Student: The target is METTL23, a histone-arginine methyltransferase, and the binder is a 65-residue minibinder.

Target sequence: MYVWPCAVVLAQYLWFHRRSLPGKAILEIGAGVSLPGILAAKCGAEVILSDSSELPHCLEVCRQSCQMNNLPHLQVVGLTWGHISWDLLALPPQDIILASDVFFEPEDFEDILATIYFLMHKNPKVQLWSTYQVRSADWSLEALLYKWDMKCVHIPLESFDADKEDIAESTLPGRHTVEMLVISFAKDSL

Starting binder: MITLKEYEYKSKKYPNPVTIKFAEDDDIRYLVLYSGDTVLFVKMDKDGKVLRMLETPAEDADELL

Predicted complex (target, then binder):
Amino acid sequence: MYVWPCAVVLAQYLWFHRRSLPGKAILEIGAGVSLPGILAAKCGAEVILSDSSELPHCLEVCRQSCQMNNLPHLQVVGLTWGHISWDLLALPPQDIILASDVFFEPEDFEDILATIYFLMHKNPKVQLWSTYQVRSADWSLEALLYKWDMKCVHIPLESFDADKEDIAESTLPGRHTVEMLVISFAKDSL
Amino acid sequence: MITLKEYEYKSKKYPNPVTIKFAEDDDIRYLVLYSGDTVLFVKMDKDGKVLRMLETPAEDADELL
Repeated sequence: MYVWPCAVVLAQYLWFHRRSLPGKAILEIGAGVSLPGILAAKCGAEVILSDSSELPHCLEVCRQSCQMNNLPHLQVVGLTWGHISWDLLALPPQDIILASDVFFEPEDFEDILATIYFLMHKNPKVQLWSTYQVRSADWSLEALLYKWDMKCVHIPLESFDADKEDIAESTLPGRHTVEMLVISFAKDSL
Repeated sequence: MITLKEYEYKSKKYPNPVTIKFAEDDDIRYLVLYSGDTVLFVKMDKDGKVLRMLETPAEDADELL
């Protein structure tokens, strides 16, 4: 369960902004158990869940999570990062992209950003809401974001009440090393 | 034809470096991915609706524009 702190923090951010979610088109990438996407859907967003098309059991976990949460109609799509597939191309424009702990392995970063860049072409106002677990000082995601015409805002966890220990019954291990980012397109023209 | 982006990177999904190119001509948008001898070509309208998609050898890609 300690692999979930990024997903819980992202869910807390969604909950904090829940009044803005009804009617929003939201895509979750690397969804896994899909806690953020399922919460967003329960808050009234139009959610599509995705994980790698190369990992069918991960896609099945997404579908099972939807069923267990009484959302059997939620669309689950296989999207492999860096692959420009028909399923990616057919997606409607998104308002928000959710990504919990997808920036883990540096060799994946530019594949992820290529996928995001395409979605930004469909809607230049789309925001990527991303949490990640700090693991290494050797990489600067911000330098890669600049190369991909993207900008980043770091969101302090206290600004959406995610720094509190206080679900008194449980404490998420590793929360203090989780960062919340809002990533957006830095250029106005395409 | 205006090139909006052209960028080369290493991808885990392709054995060769990938060049991704986004371009625009009037209300038509193009996404072109080059890796080795192969090109993925995508033509879209101004709203991002796919008008054409195909994978073709690199020497044929210019004929699609």

Where do they meet?

Tutor: The binder's strands lie against target helices and loops, including W86, L89, the acidic stretch from E107 to D111, Y117, F118, H121 and W148. All structures and binding effects here are model predictions, not experimental findings.

Student: The first binder mutant has K5→Y, Y9→R, Y14→N and V50→W. On the target, K5 pairs with D149, Y9 rests on E110 and W148, Y14 grazes H83, and V50 meets W86 and L89.

Tutor: It is expected to be a much weaker binder, with no reliable placement. Losing a salt bridge or crowding W86 could each contribute. The start remains our working design, the one each mutant is built on and compared with.

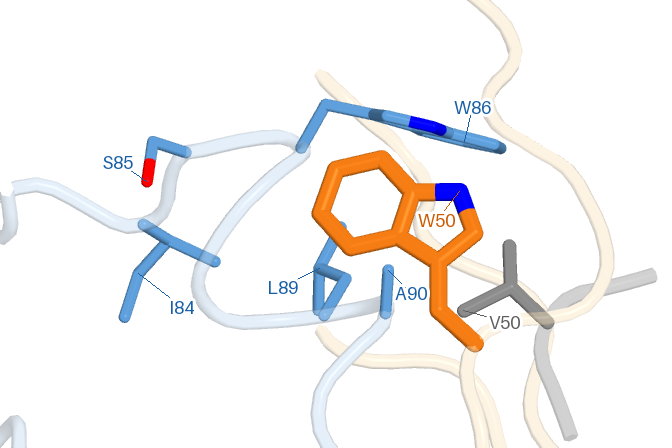
V50→W on the working design's pose near W86 and L89, with the old side chain gray, the new one orange and target residues blue. The close-ups each come from a single predicted structure, whose polar contacts are dashed; the text counts only contacts that most of the models share.

Student: What about L4→S, Y9→N, L31→Y and M44→L? L4 brushes the target's H121, while L31 and M44 touch its F118.

Tutor: The calculation strongly disfavors this and finds no dependable pose. Asparagine probably cannot cover target W148 as tyrosine does.

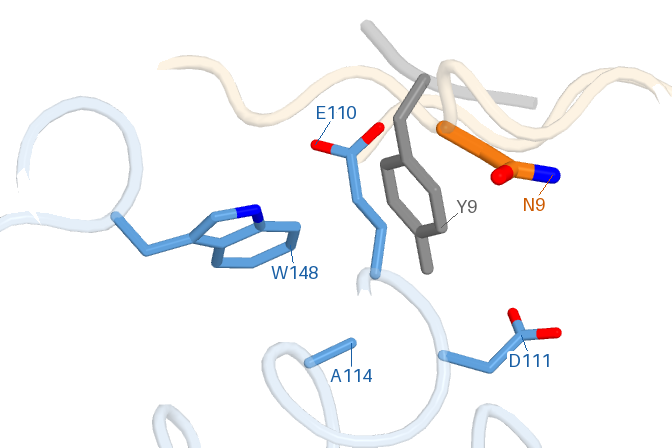
Y9→N on the working design's pose, near target E110 and W148.

Student: Next are L4→Q, Y7→R, K12→N and K13→Q. Y7 contacts target E110, K147 and W148, while K12 and K13 form salt bridges with target D108 and E54.

Tutor: Predicted affinity is about unchanged, so the working design stays. R7 pairs with target D149, N12 hydrogen-bonds to D108, and Q13 lies along T80, G82 and H83, perhaps offsetting the lost bridges.

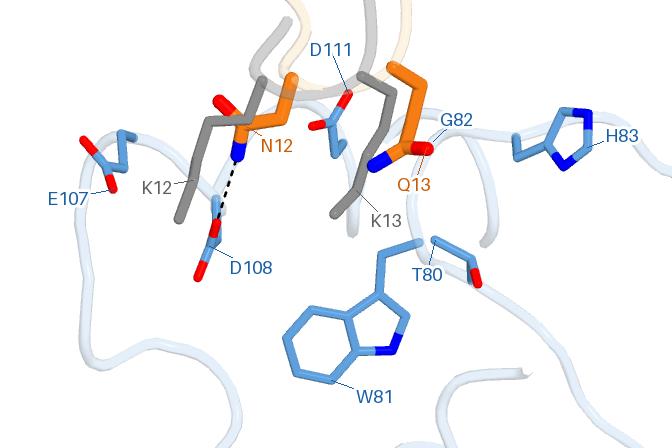
K12→N and K13→Q near target T80, H83 and D108.

Student: And S11→L, F22→Y, L33→M and L40→K? S11 hydrogen-bonds to target D111, F22 sits against Y117, F118 and H121, and L33 and L40 border I84.

Tutor: These are expected to reduce affinity sharply, and no convincing complex emerges. Leucine lacks the hydroxyl that serves target D111, though the other mutations may matter too.

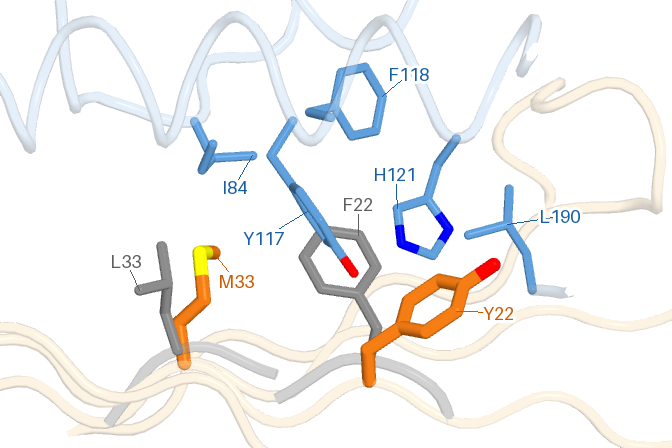
F22→Y and L33→M on the working design's pose, near target I84, F118 and H121.

Student: How do Y7→F, Y9→I and R29→Q fare? Both tyrosines touch target W148, and R29 bonds to the backbone of target H121.

Tutor: The mutant is strongly disfavored by the calculation. With no trustworthy pose, contacts cannot tell us which mutation is responsible.

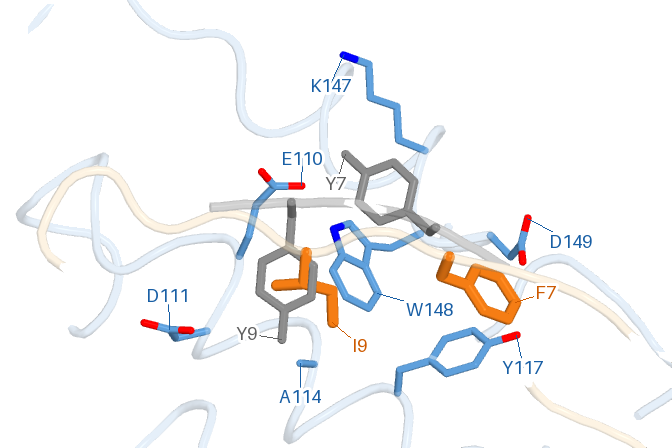
Y7→F and Y9→I on the working design's pose, near target E110 and W148.

Student: Consider K12→E, L31→I and L40→V. K12 lies by target E107 and D108, and both leucines touch target I84.

Tutor: This is expected to be a weaker binder. E12 loses the bridge to target D108, and I31 loses I84. A negative charge plausibly suits that acidic stretch poorly.

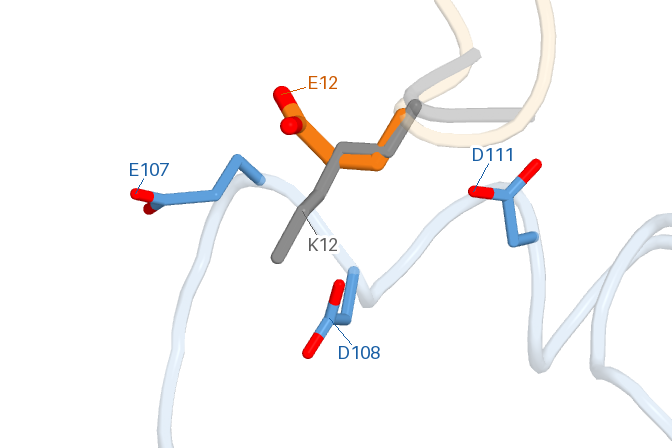
K12→E beside target E107, D108 and D111.

Student: What of K5→M, Y7→Q and E24→I? K5 and Y7 contact target K147, and E24 just reaches target L190.

Tutor: A large drop in affinity is predicted. The binder adopts another pose, with M5 on target W86 and Q7 making no lasting contact. Its first strand seems to have lost its anchor.

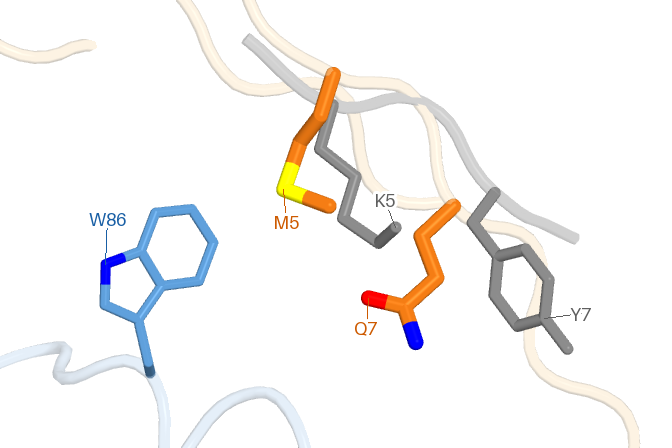
K5→M and Y7→Q near target W86, with the old binder overlaid on the mutant's pose.

Student: Now K5→R, Y7→F, P15→G and M53→H. K5 bridges to target D149, Y7 bonds to E110, P15 has no regular partner, and M53 rests on W86 and L89.

Tutor: The calculation favors this, and it becomes the working design. R5 keeps the bridge, F7 lies on target K147 and W148, and H53 retains methionine's partners. Binder E8 gains a backbone bond to target K147. No mutation can be credited alone, but Y7→F evidently need not be harmful.

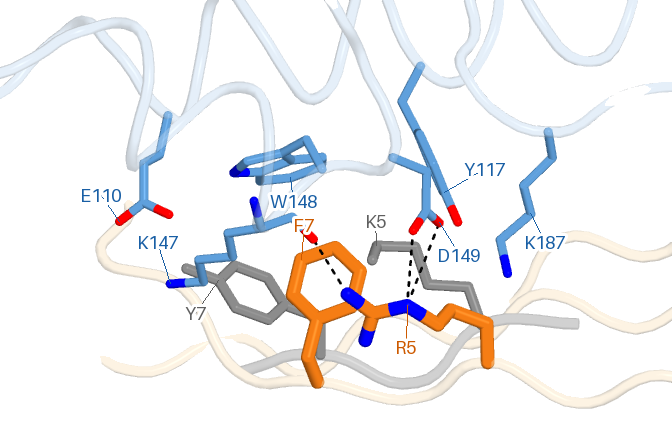
K5→R and Y7→F near target K147, W148 and D149.

Student: Then I20→V, R29→Y, L40→Q and D47→E? Their current target partners are Y117, H121, I84 and, marginally, P93 and K122.

Tutor: The calculation sees little difference, so nothing carries forward. Y29 loses steady contact, but V20 adds target W148 and Q40 bonds to the I84 backbone, possibly compensating.

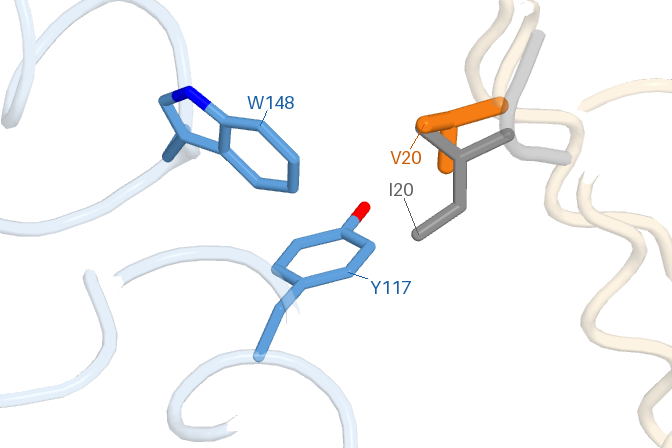
I20→V beside target Y117 and W148.

Student: Take R5→N, K10→M and G48→E. R5 pairs with target D149, K10's backbone bonds to E110, and G48 skims K122.

Tutor: Binding is expected to be far weaker, with no credible pose. Removing the positive charge facing target D149 is one likely cause.

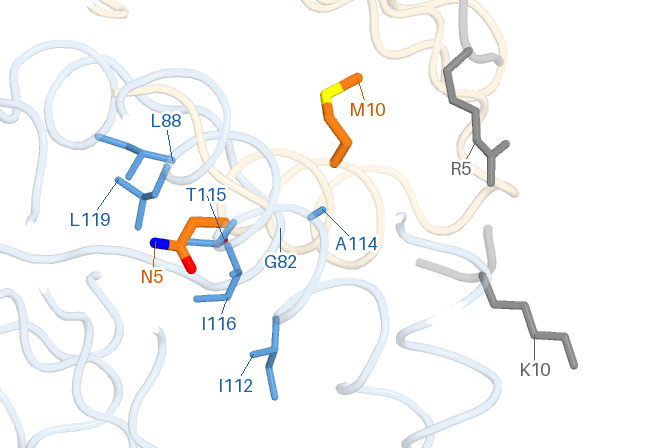
R5→N and K10→M on the working design's pose, with target residues including I112, A114 and T115.

Student: What happens with F7→L, S11→V, K13→D and F22→M? Those residues touch target W148, D111, H83 and H121, respectively.

Tutor: They are strongly disfavored by the calculation, which cannot place the binder confidently. Stripping out aromatic rings and a hydroxyl together may remove too much support.

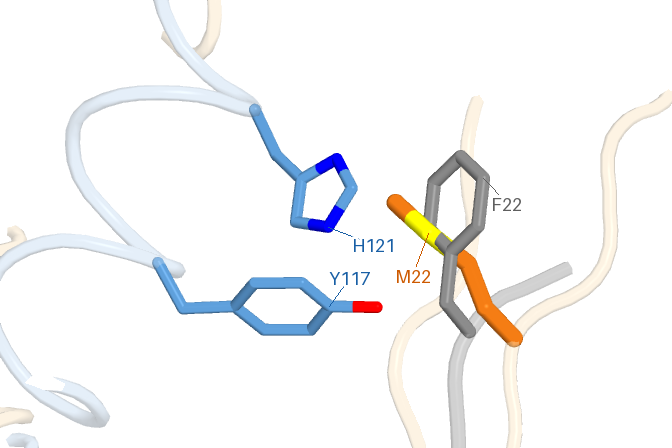
F22→M on the working design's pose, near target Y117 and H121.

Student: And K13→S, L33→Q, S35→T and L54→F? K13 leans on target H83, L33 grazes I84, and the others have no steady partner.

Tutor: Together they are expected to enhance affinity, giving a new working design. S13 hydrogen-bonds to target H83, D111 and the W81 backbone, while Q33 bonds to the G82 backbone. These polar side chains appear to suit the loop's available backbone groups.

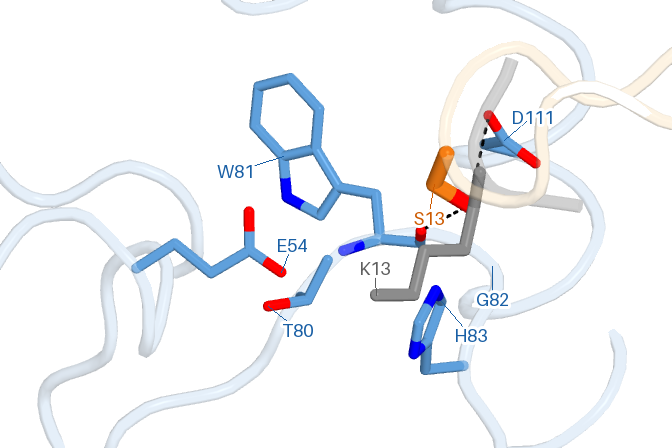
K13→S near target W81, H83 and D111.

Student: Next come Y9→I, K12→Y and L31→F. Y9 covers target E110, D111, A114 and W148, K12 pairs with D108, and L31 touches I84 and F118.

Tutor: Predicted affinity falls steeply. The pose shifts, I9 keeps only target W148, and Y12 loses the salt bridge. F31 reaches more of the target, but its bulk may displace the binder.

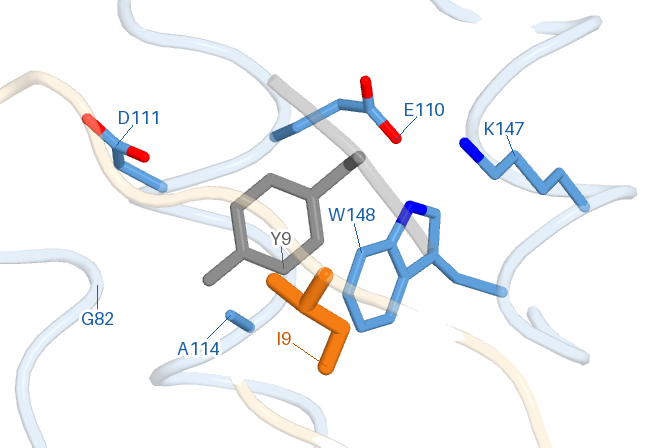
Y9→I near target E110, A114 and W148.

Student: Suppose we revert R5→K, S13→K and H53→M. R5 holds target D149, S13 bonds to W81, H83 and D111, and H53 meets W86 and L89.

Tutor: Affinity is expected to stay about level, and the working design stands. K5 keeps target D149, M53 keeps W86 and L89, and K13 trades serine's side-chain bonds for a bridge to E54. So serine alone may not explain the earlier gain.

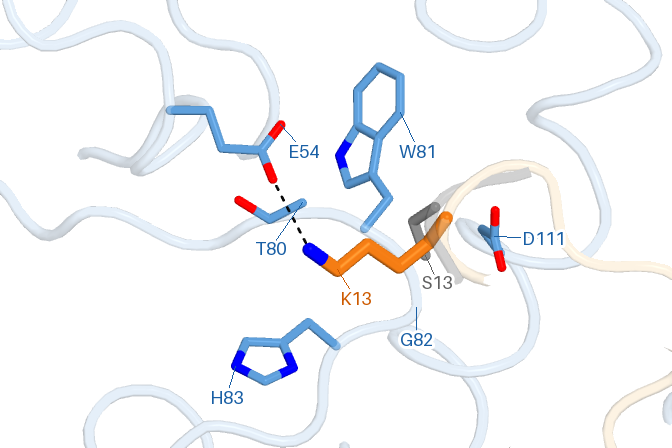
S13→K near target E54, T80 and H83.

Student: How about R5→E, K46→D, V50→A and H53→I? R5 faces target D149, K46 has no steady partner, and V50 and H53 share target L89.

Tutor: This is expected to be a much weaker binder. The pose moves, A50 loses contact, and E5 pairs with target K187 but sits close to D149. Repulsion there is a plausible contributor.

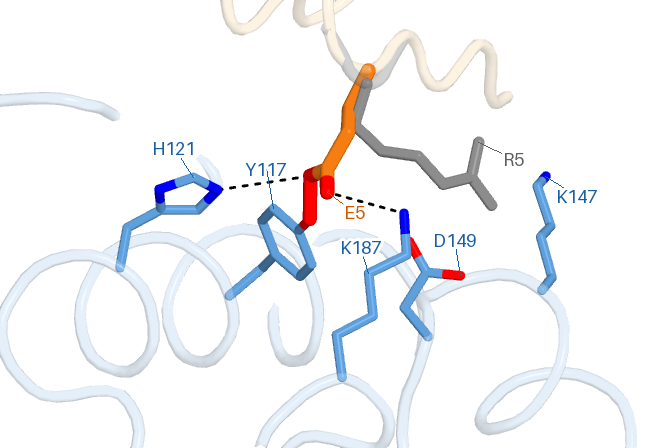
R5→E near target D149 and K187.

Student: And F7→D, Y14→Q, A23→L and R29→F? F7 lies on target Y117 and W148, Y14 on H83, A23 brushes H121, and R29 bonds to the H121 and K122 backbone.

Tutor: The calculation disfavors them heavily. D7 touches only target K147, and F29 cannot make arginine's hydrogen bonds. Since R29→Y was tolerated in an earlier mutant, lost packing at binder position 7 seems the likelier cause.

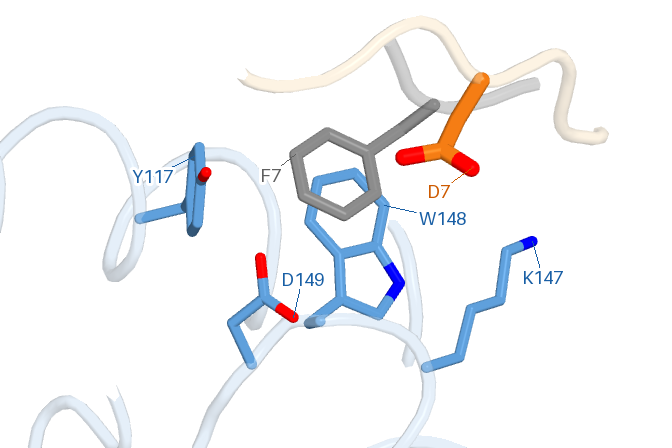
F7→D near target Y117, K147 and W148.

Student: What about F22→K, R29→Q and Y30→R? All three border target H121, and F22 also meets Y117 and F118.

Tutor: They are expected to reduce affinity greatly, and no reliable pose remains. Lysine probably fits that aromatic patch badly.

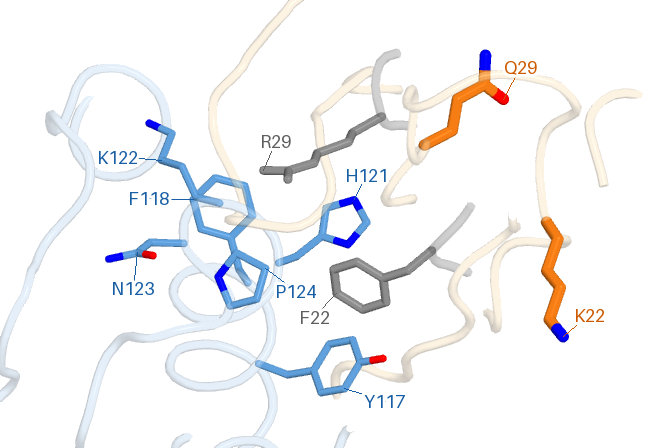
F22→K and R29→Q on the working design's pose, near target Y117, F118 and H121.

Student: Consider Y14→F, I20→V and L31→A. Y14 rests on target H83, I20 on I84 and W148, and L31 on I84 and F118.

Tutor: This is expected to be a stronger binder and becomes the working design. F14, V20 and A31 keep target H83, W148 and F118, respectively. Binder Y9 gains a hydrogen bond to target D111, and binder A23 a backbone bond to target H121. Smaller side chains may let the sheet settle closer.

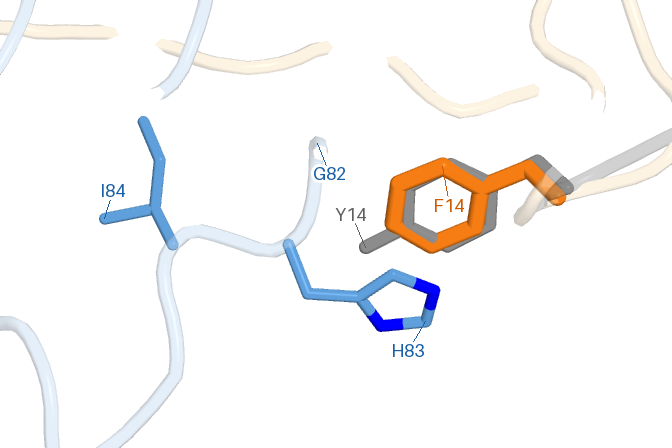
Y14→F near target G82, H83 and I84.

Student: Which design comes out best overall?

Tutor: That one, which the calculation favors far above the start, with a confidently predicted interface. It carries K5→R, Y7→F, K13→S, Y14→F, P15→G, I20→V, L31→A, L33→Q, S35→T, M53→H and L54→F.

Final binder: MITLREFEYKSKSFGNPVTVKFAEDDDIRYAVQYTGDTVLFVKMDKDGKVLRHFETPAEDADELL

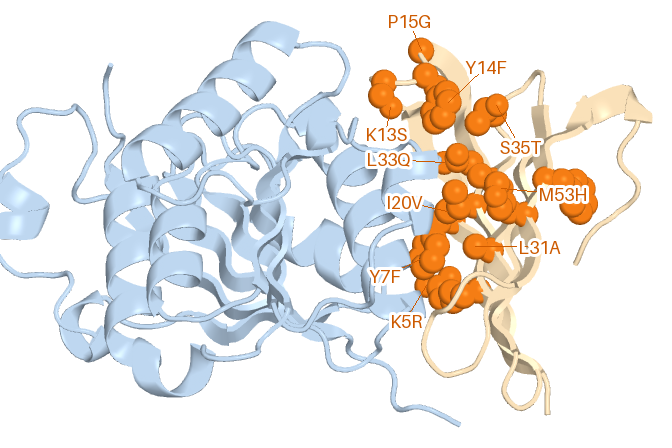
The final complex, with the target pale blue, the binder pale orange and side chains that differ from the start as orange spheres.

Student: So what does this target want from a binder?

Tutor: The predictions favor arginine or lysine at binder position 5, facing target D149, and aromatic rings at 7, 9 and 22 against the target's W148, Y117, F118 and H121, although arginine was tolerated at 7. They favor S11 and K12 beside target D111 and D108, and hydrogen-bonding side chains at 13 and 33 along the target loop around G82. Small residues suit binder positions 20 and 31, while V50 and histidine or methionine at 53 cover target L89.

They disfavor mutants that replace binder Y9, S11 or F22, remove the positive charge at 5, put acids at 7, 12 or 13, or place a large ring at 31. Because mutations always came in groups, each of these preferences is an inference.